Student: The target is a CENP-V/GFA domain-containing protein from Burkholderiaceae, and the binder is a nanobody.

Target sequence: MSEIQGGCLCGAVRYESADTAITSVVCHCSQCQKQSGSAFSINLVVPAAGFRVIASALATYHDVGDSGLAVLRHFCTRCGSPVYSELDANPGVVAVKAGTLDDPSRVHPQLHMWRDSAQPWVEIADDAVCFPRNAVA

Starting nanobody: EVQLVESGGGLVQAGGSLRLSCAASGSVSNIYMTGWYRQAPGKQRVVVASITGGGRIYYSNSVKGRFTISRDNAKNTVYLQMNSLKPEDTAVYYCWLQKIGDPLYWGQGTQVTVSS

The predicted pose of the binder on its target:
């Protein structure tokens, strides 16, 4: 049994990971806001080596992060769901979009990146640990 | 399961130095990240420095060049050396520790006050 399972809204993209997640992170950066169509993205970080995707409708948007390094944003072409991202700044991991998990209630994101870009109407929990921008990889 | 105890805060004049210590006890294996955050009156909690289990270090721009984070693995202690202190560094400083796959722990905080 895989530790982590999920997929896009329509089911055309499915993934699993054999590994326990390393951490979960809320990212408030403007690119995450636009890509998610939300105030932020919520990411479950898993090792890349154990991550597997079965997909009939997967595409990649080739973005660039603030470091100048590539960010590969994978999404479903049938339903538009953003599913996971790969970062050249941290190539050993995959950032899974927490809303695509089969059981997203397991995610307890206490780390926040790009707090400086957070929308002023978003309330952040008192026990959250916030970085002004990214934690430099 | 992990307890964190801070020490080293106090009152110091601008330009001065302080060294904060955070001793961890309990099951302190499998550390993903540990570090220091601060909360000034009326402000959000913000990380000022962190170090990963693999030794990668982060500093916020407001403290870079003035603060140094370090770890003594034998003592399970993380330190924050704070030099060239400014009044805007006045805050409660908390250490925190996150284990891989799981919970974040933090201490009760230590007050740092920098007078002009």
């Amino acid at each position: 049994m895989s530790e982590i399972q999920g997929g896009c809204l329509c089911g055309a993209v499915r993934y699993e990971s054999a590994d326990t997640a390393i951490t979960s992170v809320v990212c408030h950066c403007s690119q995450c806001q636009k890509q998610s169509g939300s105030a932020f993205s919520i990411n479950l970080v898993v090792p890349a080596a154990g991550f597997r995707v079965i997909a009939s409708a997967l595409a990649t948007y080739h973005d660039v992060g603030d470091s100048g390094l590539a960010v590969l944003r994978h999404f479903c072409t049938r339903c538009g769901s953003p599913v996971y991202s790969e970062l050249d700044a941290n190539p050993g991991v995959v950032a899974v979009k927490a809303g695509t998990l089969d059981d997203p209630s397991r995610v307890h994101p206490q780390l926040h990146m790009w707090r400086d870009s957070a929308q002023p109407w978003v309330e952040i929990a008192d026990d959250a640990v916030c970085f002004p921008r990214n934690a430099v990889a | 399961e992990v307890q964190l105890v801070e020490s080293g805060g106090g009152l110091v004049q601008a330009g001065g130095s302080l060294r904060l210590s955070c001793a961890a006890s309990g099951s302190v294996s499998n550390i993903y990240m540990t570090g220091w955050y601060r909360q000034a009156p009326g402000k959000q909690r913000v990380v000022v420095a962190s170090i990963t289990g693999g030794g990668r270090i982060y500093y916020s721009n407001s403290v870079k060049g003035r603060f140094t984070i370090s770890r003594d693995n034998a003592k399970n202690t993380v330190y924050l050396q704070m030099n060239s202190l400014k009044p805007e560094d006045t805050a409660v400083y908390y250490c925190w520790l996150q284990k891989i796959g799981d919970p974040l722990y933090w201490g009760q905080g230590t007050q740092v006050t920098v007078s002009s």

How does it sit?

Tutor: Every structure and binding outcome here is predicted from modeled complexes, not measured. Numbering is sequential along each chain, with no antibody scheme.

The binder's Tyr32 in CDR1 and Gln98, Ile100 and Gly101 in CDR3 gather around target strand residues Ile22 and Thr23. Trp96 and Leu104, also in CDR3, cover the target's Leu111 and Val129. CDR2 and the framework follow the target's C-terminal stretch, around Phe131.

Student: The binder's Tyr58, in CDR2, rests against target Phe131, Asn134 and Ala135. Does Tyr58Glu weaken the interaction?

Tutor: Yes, the predicted interaction weakens, and no reliable pose emerges. A charged carboxylate is probably a poor substitute for a ring beside Phe131. The starting design remains the baseline, which changes only when a candidate beats it.

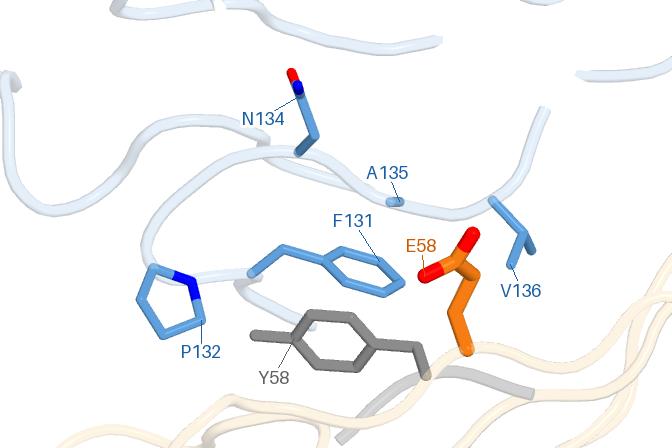
Tyr58Glu, with the old side chain gray, the new one orange, and target residues including Phe131, Asn134 and Ala135 blue. These views use one predicted model apiece and draw its polar contacts as dashes; some don't hold up in repeat predictions, and the text doesn't count them.

Student: Binder Leu104 touches target Gln110, Leu111 and Val129. Does Leu104Gly bind less or more avidly than the baseline?

Tutor: Less avidly, by prediction, with its placement uncertain. Glycine likely leaves that hydrophobic patch uncovered and loosens CDR3.

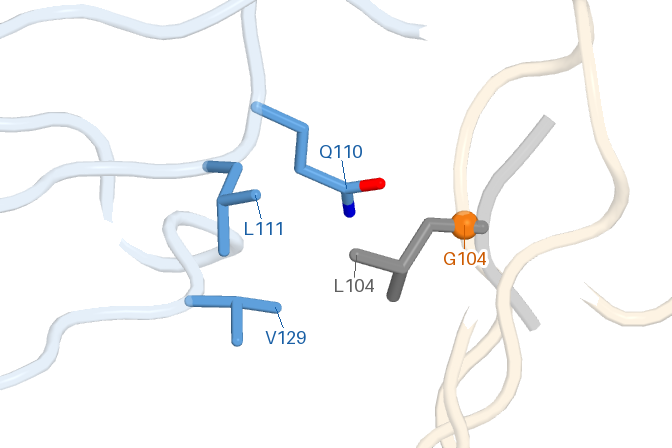
Leu104Gly beside target Gln110, Leu111 and Val129.

Student: Binder Tyr32 lies on target Ile22 and Thr23. Will the target be held less tightly after Tyr32Leu?

Tutor: Yes, far less tightly in the model, which finds no dependable pose. Leucine is hydrophobic, but may lack the flat face needed to cover this strand.

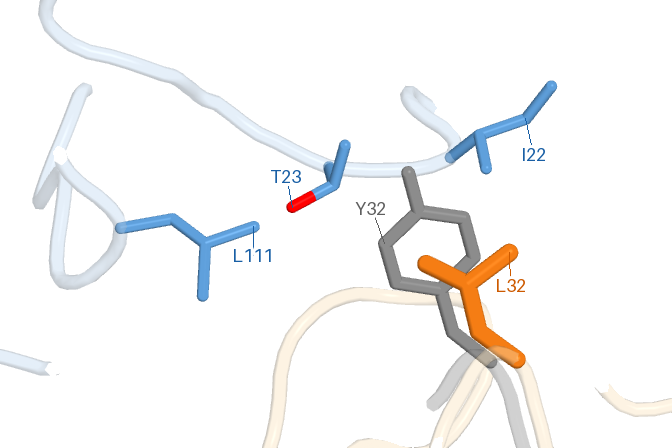
Tyr32Leu near target Ile22, Thr23 and Leu111.

Student: Does pairing Tyr58Phe with Leu104Glu weaken binding? The original residues cover the target's Phe131 and Leu111 patches, respectively.

Tutor: Yes, predicted binding drops sharply, and the new contacts are unresolved. Burying a charge against target Leu111 and Val129 is a plausible cost, though losing the tyrosine hydroxyl could contribute.

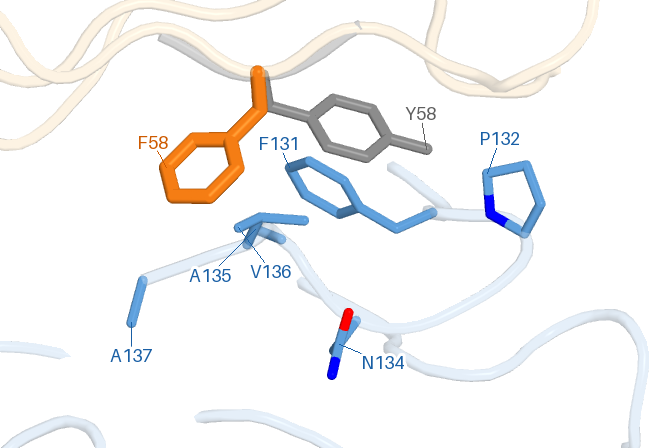
Tyr58Phe, laid onto the baseline pose, near target Phe131, Asn134 and Ala135.

Student: Back at the tyrosine over target Ile22 and Thr23, is Tyr32Val a less or more avid binder?

Tutor: It is predicted to be less avid, with no settled pose. The missing ring may again be responsible, but the contacts don't explain why valine costs less than leucine.

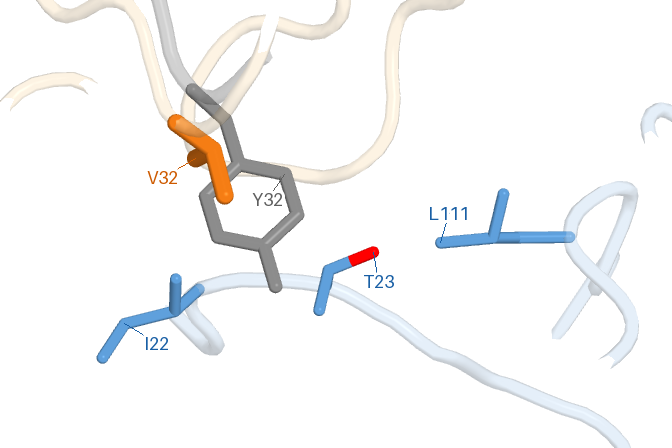
Tyr32Val near target Ile22, Thr23 and Leu111.

Student: Will the grip loosen with Tyr58Arg and Leu104Ile, which replace the residues on target Phe131 and Leu111?

Tutor: Yes, the computed grip is much looser, and the binder cannot be placed reliably. A flexible, charged arginine may suit Phe131 poorly, but this candidate doesn't separate the two mutations.

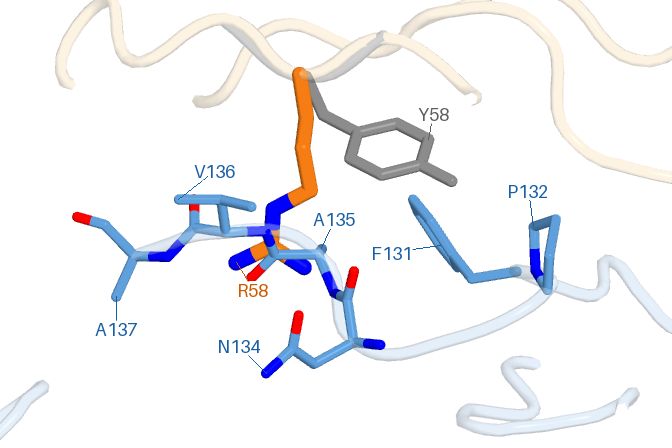
Tyr58Arg, overlaid on the baseline pose, near target Phe131, Asn134 and Ala135.

Student: Pro103, in the binder's CDR3, only grazes target Gln110. Does Pro103Lys weaken the interaction?

Tutor: No, the modeled interaction tightens, and this becomes the baseline. Lysine also just brushes Gln110, while binder Val47 loses its packing and backbone hydrogen bond with target Cys130. The contacts don't readily explain the gain; perhaps removing proline's constraint lets CDR3 settle better.

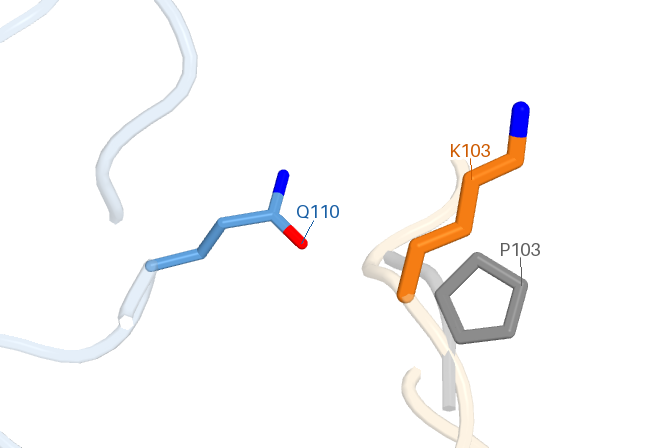
Pro103Lys beside target Gln110.

Student: Binder Tyr32 now reaches target Leu111 as well as Ile22 and Thr23. Does Tyr32Phe bind less or more avidly?

Tutor: About equally, by prediction, so tyrosine stays. Phenylalanine keeps Ile22 and Thr23 but not Leu111, and binder Val47 regains its backbone bond to target Cys130. The ring seems to matter more than the hydroxyl.

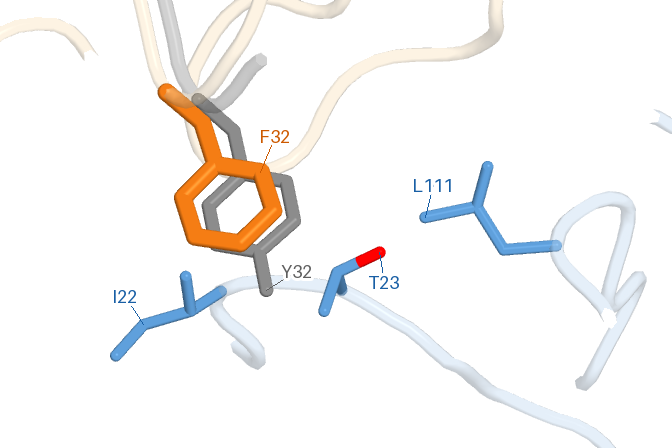
Tyr32Phe with target Ile22, Thr23 and Leu111.

Student: In CDR2, binder Arg56 touches target Val136. Binder Leu104 covers its usual patch and now has a backbone hydrogen bond to target Gln110. Will binding be less tight after Arg56His with Leu104Lys?

Tutor: Yes, it is expected to be far less tight, and no trustworthy pose appears. Lysine's charge probably sits badly on target Leu111 and Val129, although histidine's share is unknown.

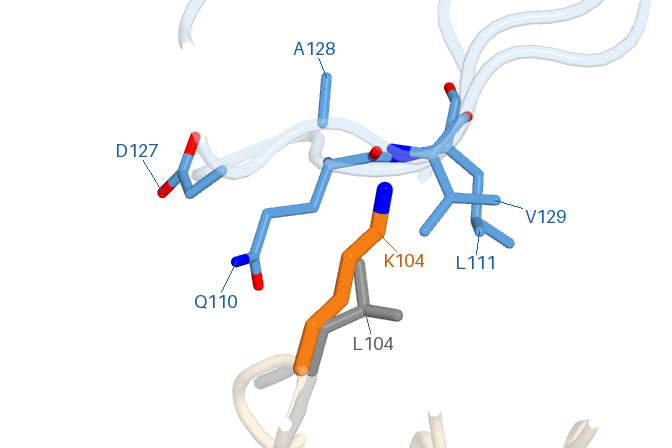
Leu104Lys, laid onto the baseline pose, near target Gln110, Leu111 and Val129.

Student: Does Tyr32Gly with Leu104Pro weaken the interaction? Both original residues contact target Leu111, among others.

Tutor: Yes, the prediction is much weaker, with no clear arrangement. Glycine removes the ring, while proline restricts the backbone and lacks an amide hydrogen to donate. Either could be damaging.

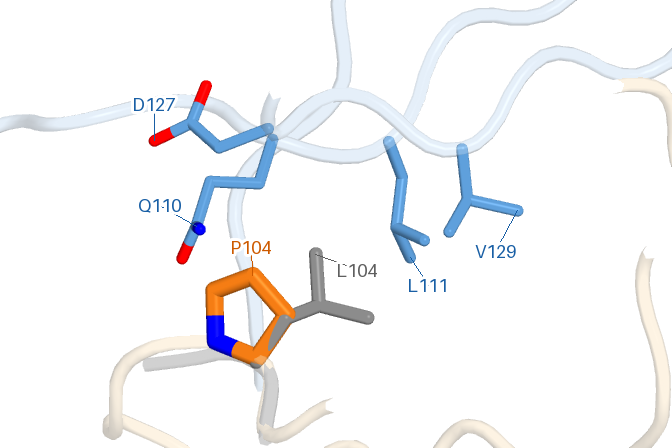
Leu104Pro, overlaid on the baseline pose, near target Gln110, Leu111 and Val129.

Student: Arg56Ser with Leu104Pro replaces the residues on target Val136 and around Gln110. Less avid or more?

Tutor: Far less avid in the model, and its contacts are uncertain. Proline may disrupt the backbone bond to Gln110, but this pair alone cannot assign the loss.

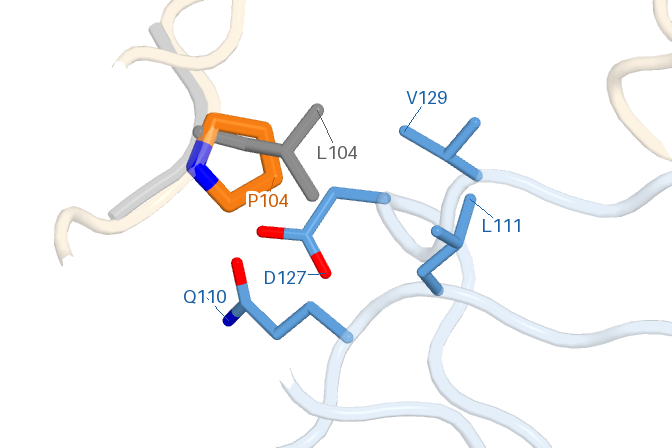
Leu104Pro beside target Gln110, Leu111 and Val129.

Student: Binder Trp96 spans target Leu111, Val129 and Phe131, while Lys99, also in CDR3, scarcely meets target Ile22. Will Trp96Ile with Lys99Gly hold less tightly?

Tutor: Yes, much less tightly as computed, without a convincing pose. Isoleucine probably cannot bridge the patch as the broad indole does, and glycine may also make the loop floppier.

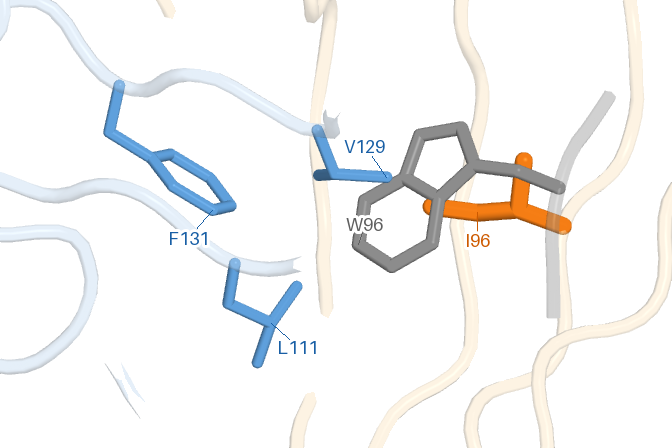
Trp96Ile among target Leu111, Val129 and Phe131.

Student: Binder Gly101 hydrogen-bonds, backbone to backbone, with target Ala21 and Ile22. Does Gly101Val weaken the interaction?

Tutor: Yes, predicted binding weakens greatly, and the pose is unresolved. A branched side chain may crowd this close approach or disfavor a backbone shape that glycine allows.

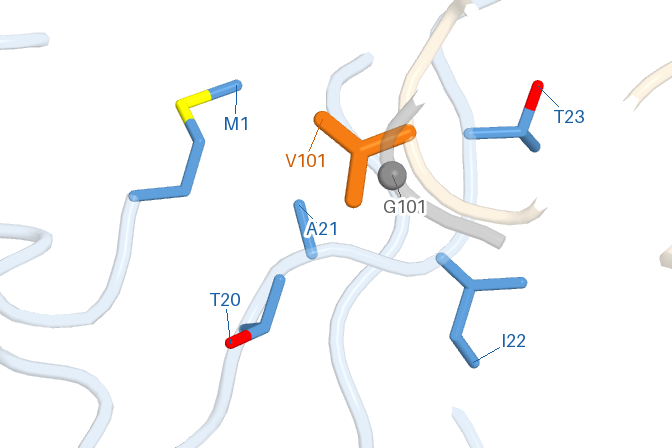
Gly101Val near target Thr20, Ala21, Ile22 and Thr23.

Student: What about Arg56Ser with Leu104Ile, at the contacts with target Val136 and the Leu111 patch? Less or more avid?

Tutor: More avid, by prediction, so both join Pro103Lys in the baseline. Serine makes no lasting target contact. Isoleucine keeps the backbone bond to Gln110 and the packing on Gln110, Leu111 and Val129, and binder Trp106 gains a hydrogen bond to the target's Asp127 backbone.

Isoleucine's branching may favor an extended backbone while preserving hydrophobic cover, though neither mutation earns the credit alone. Since Arg56Ser also accompanies Leu104Pro on the same baseline, that candidate's loss now points to proline.

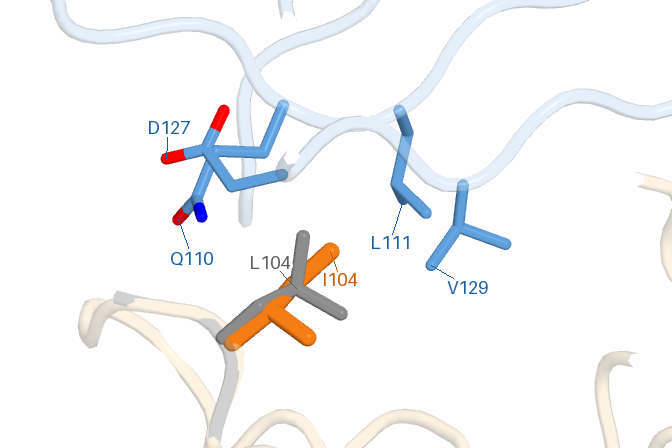
Leu104Ile with target Gln110, Leu111, Asp127 and Val129.

Student: Binder Tyr32 covers target Ile22, Thr23 and Leu111, and binder Ile100 also leans on Ile22. Will Tyr32Leu with Ile100Ala loosen the hold?

Tutor: Yes, the modeled hold is far looser. Leucine retains only Ile22, and alanine makes no consistent contact. Both plausibly strip cover from the strand, and Tyr32Leu is already costly alone in the starting design.

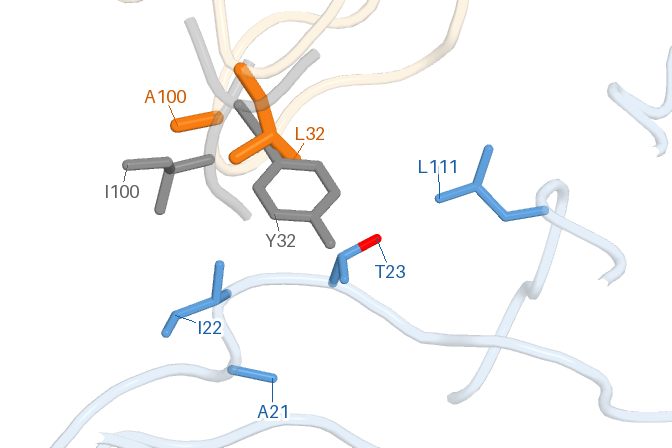
Tyr32Leu and Ile100Ala near target Ala21, Ile22, Thr23 and Leu111.

Student: In this baseline, binder Tyr58 rests on target Phe131 and Ala135. Does Tyr58Glu weaken the interaction here?

Tutor: Yes, the predicted loss is large. Glutamate touches target Val136 instead. Binder Trp96 gains contact with target Leu111, but binder Tyr37 and Trp106 lose their hydrogen bonds to the target backbone at Ala128 and Asp127. The ring may help seat this whole stretch.

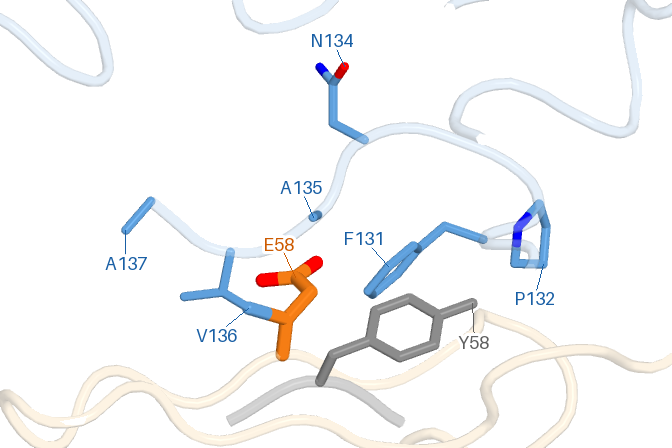
Tyr58Glu near target Phe131, Ala135 and Val136.

Student: Which design comes out best overall?

Tutor: The one carrying Arg56Ser, Pro103Lys and Leu104Ile. It is predicted to bind far better than the start, with moderate confidence in its interface.

Its sequence: EVQLVESGGGLVQAGGSLRLSCAASGSVSNIYMTGWYRQAPGKQRVVVASITGGGSIYYSNSVKGRFTISRDNAKNTVYLQMNSLKPEDTAVYYCWLQKIGDKIYWGQGTQVTVSS

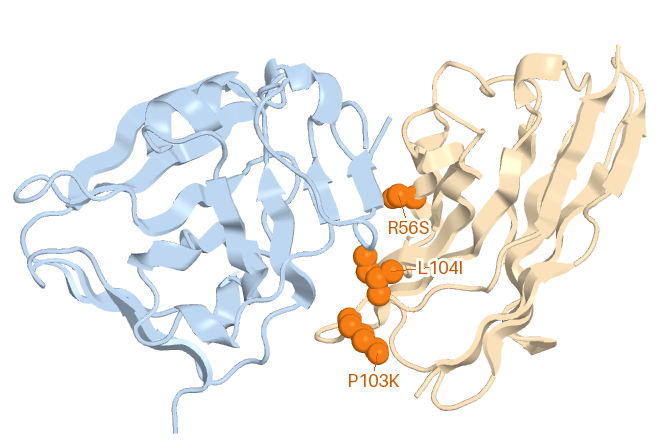
The final complex, with the target pale blue, the binder pale orange, and the Arg56Ser, Pro103Lys and Leu104Ile side chains as orange spheres.

Student: So what does this target want from a binder?

Tutor: The predictions favor hydrophobic cover on its strands, supported by backbone hydrogen bonds. Around target Ile22 and Thr23, they favor an aromatic ring at binder position 32 and glycine at 101, with Ile100 packing and Gln98 hydrogen-bonding alongside. Over target Leu111, Val129 and Phe131, they favor binder Tyr58, isoleucine or leucine at 104, and probably Trp96. The binder's framework residues Tyr37, Arg45 and Trp106 bond to the target backbone from Asp126 to Ala128.

At the binder's edges, lysine is preferred to proline at 103, and arginine at 56 appears dispensable. The predictions argue against glutamate at 58, aliphatic replacements at 32, valine at 101, and glycine or proline at 104. Charge at 104 and a smaller residue at 96 also look unfavorable, though that evidence comes only from paired mutations.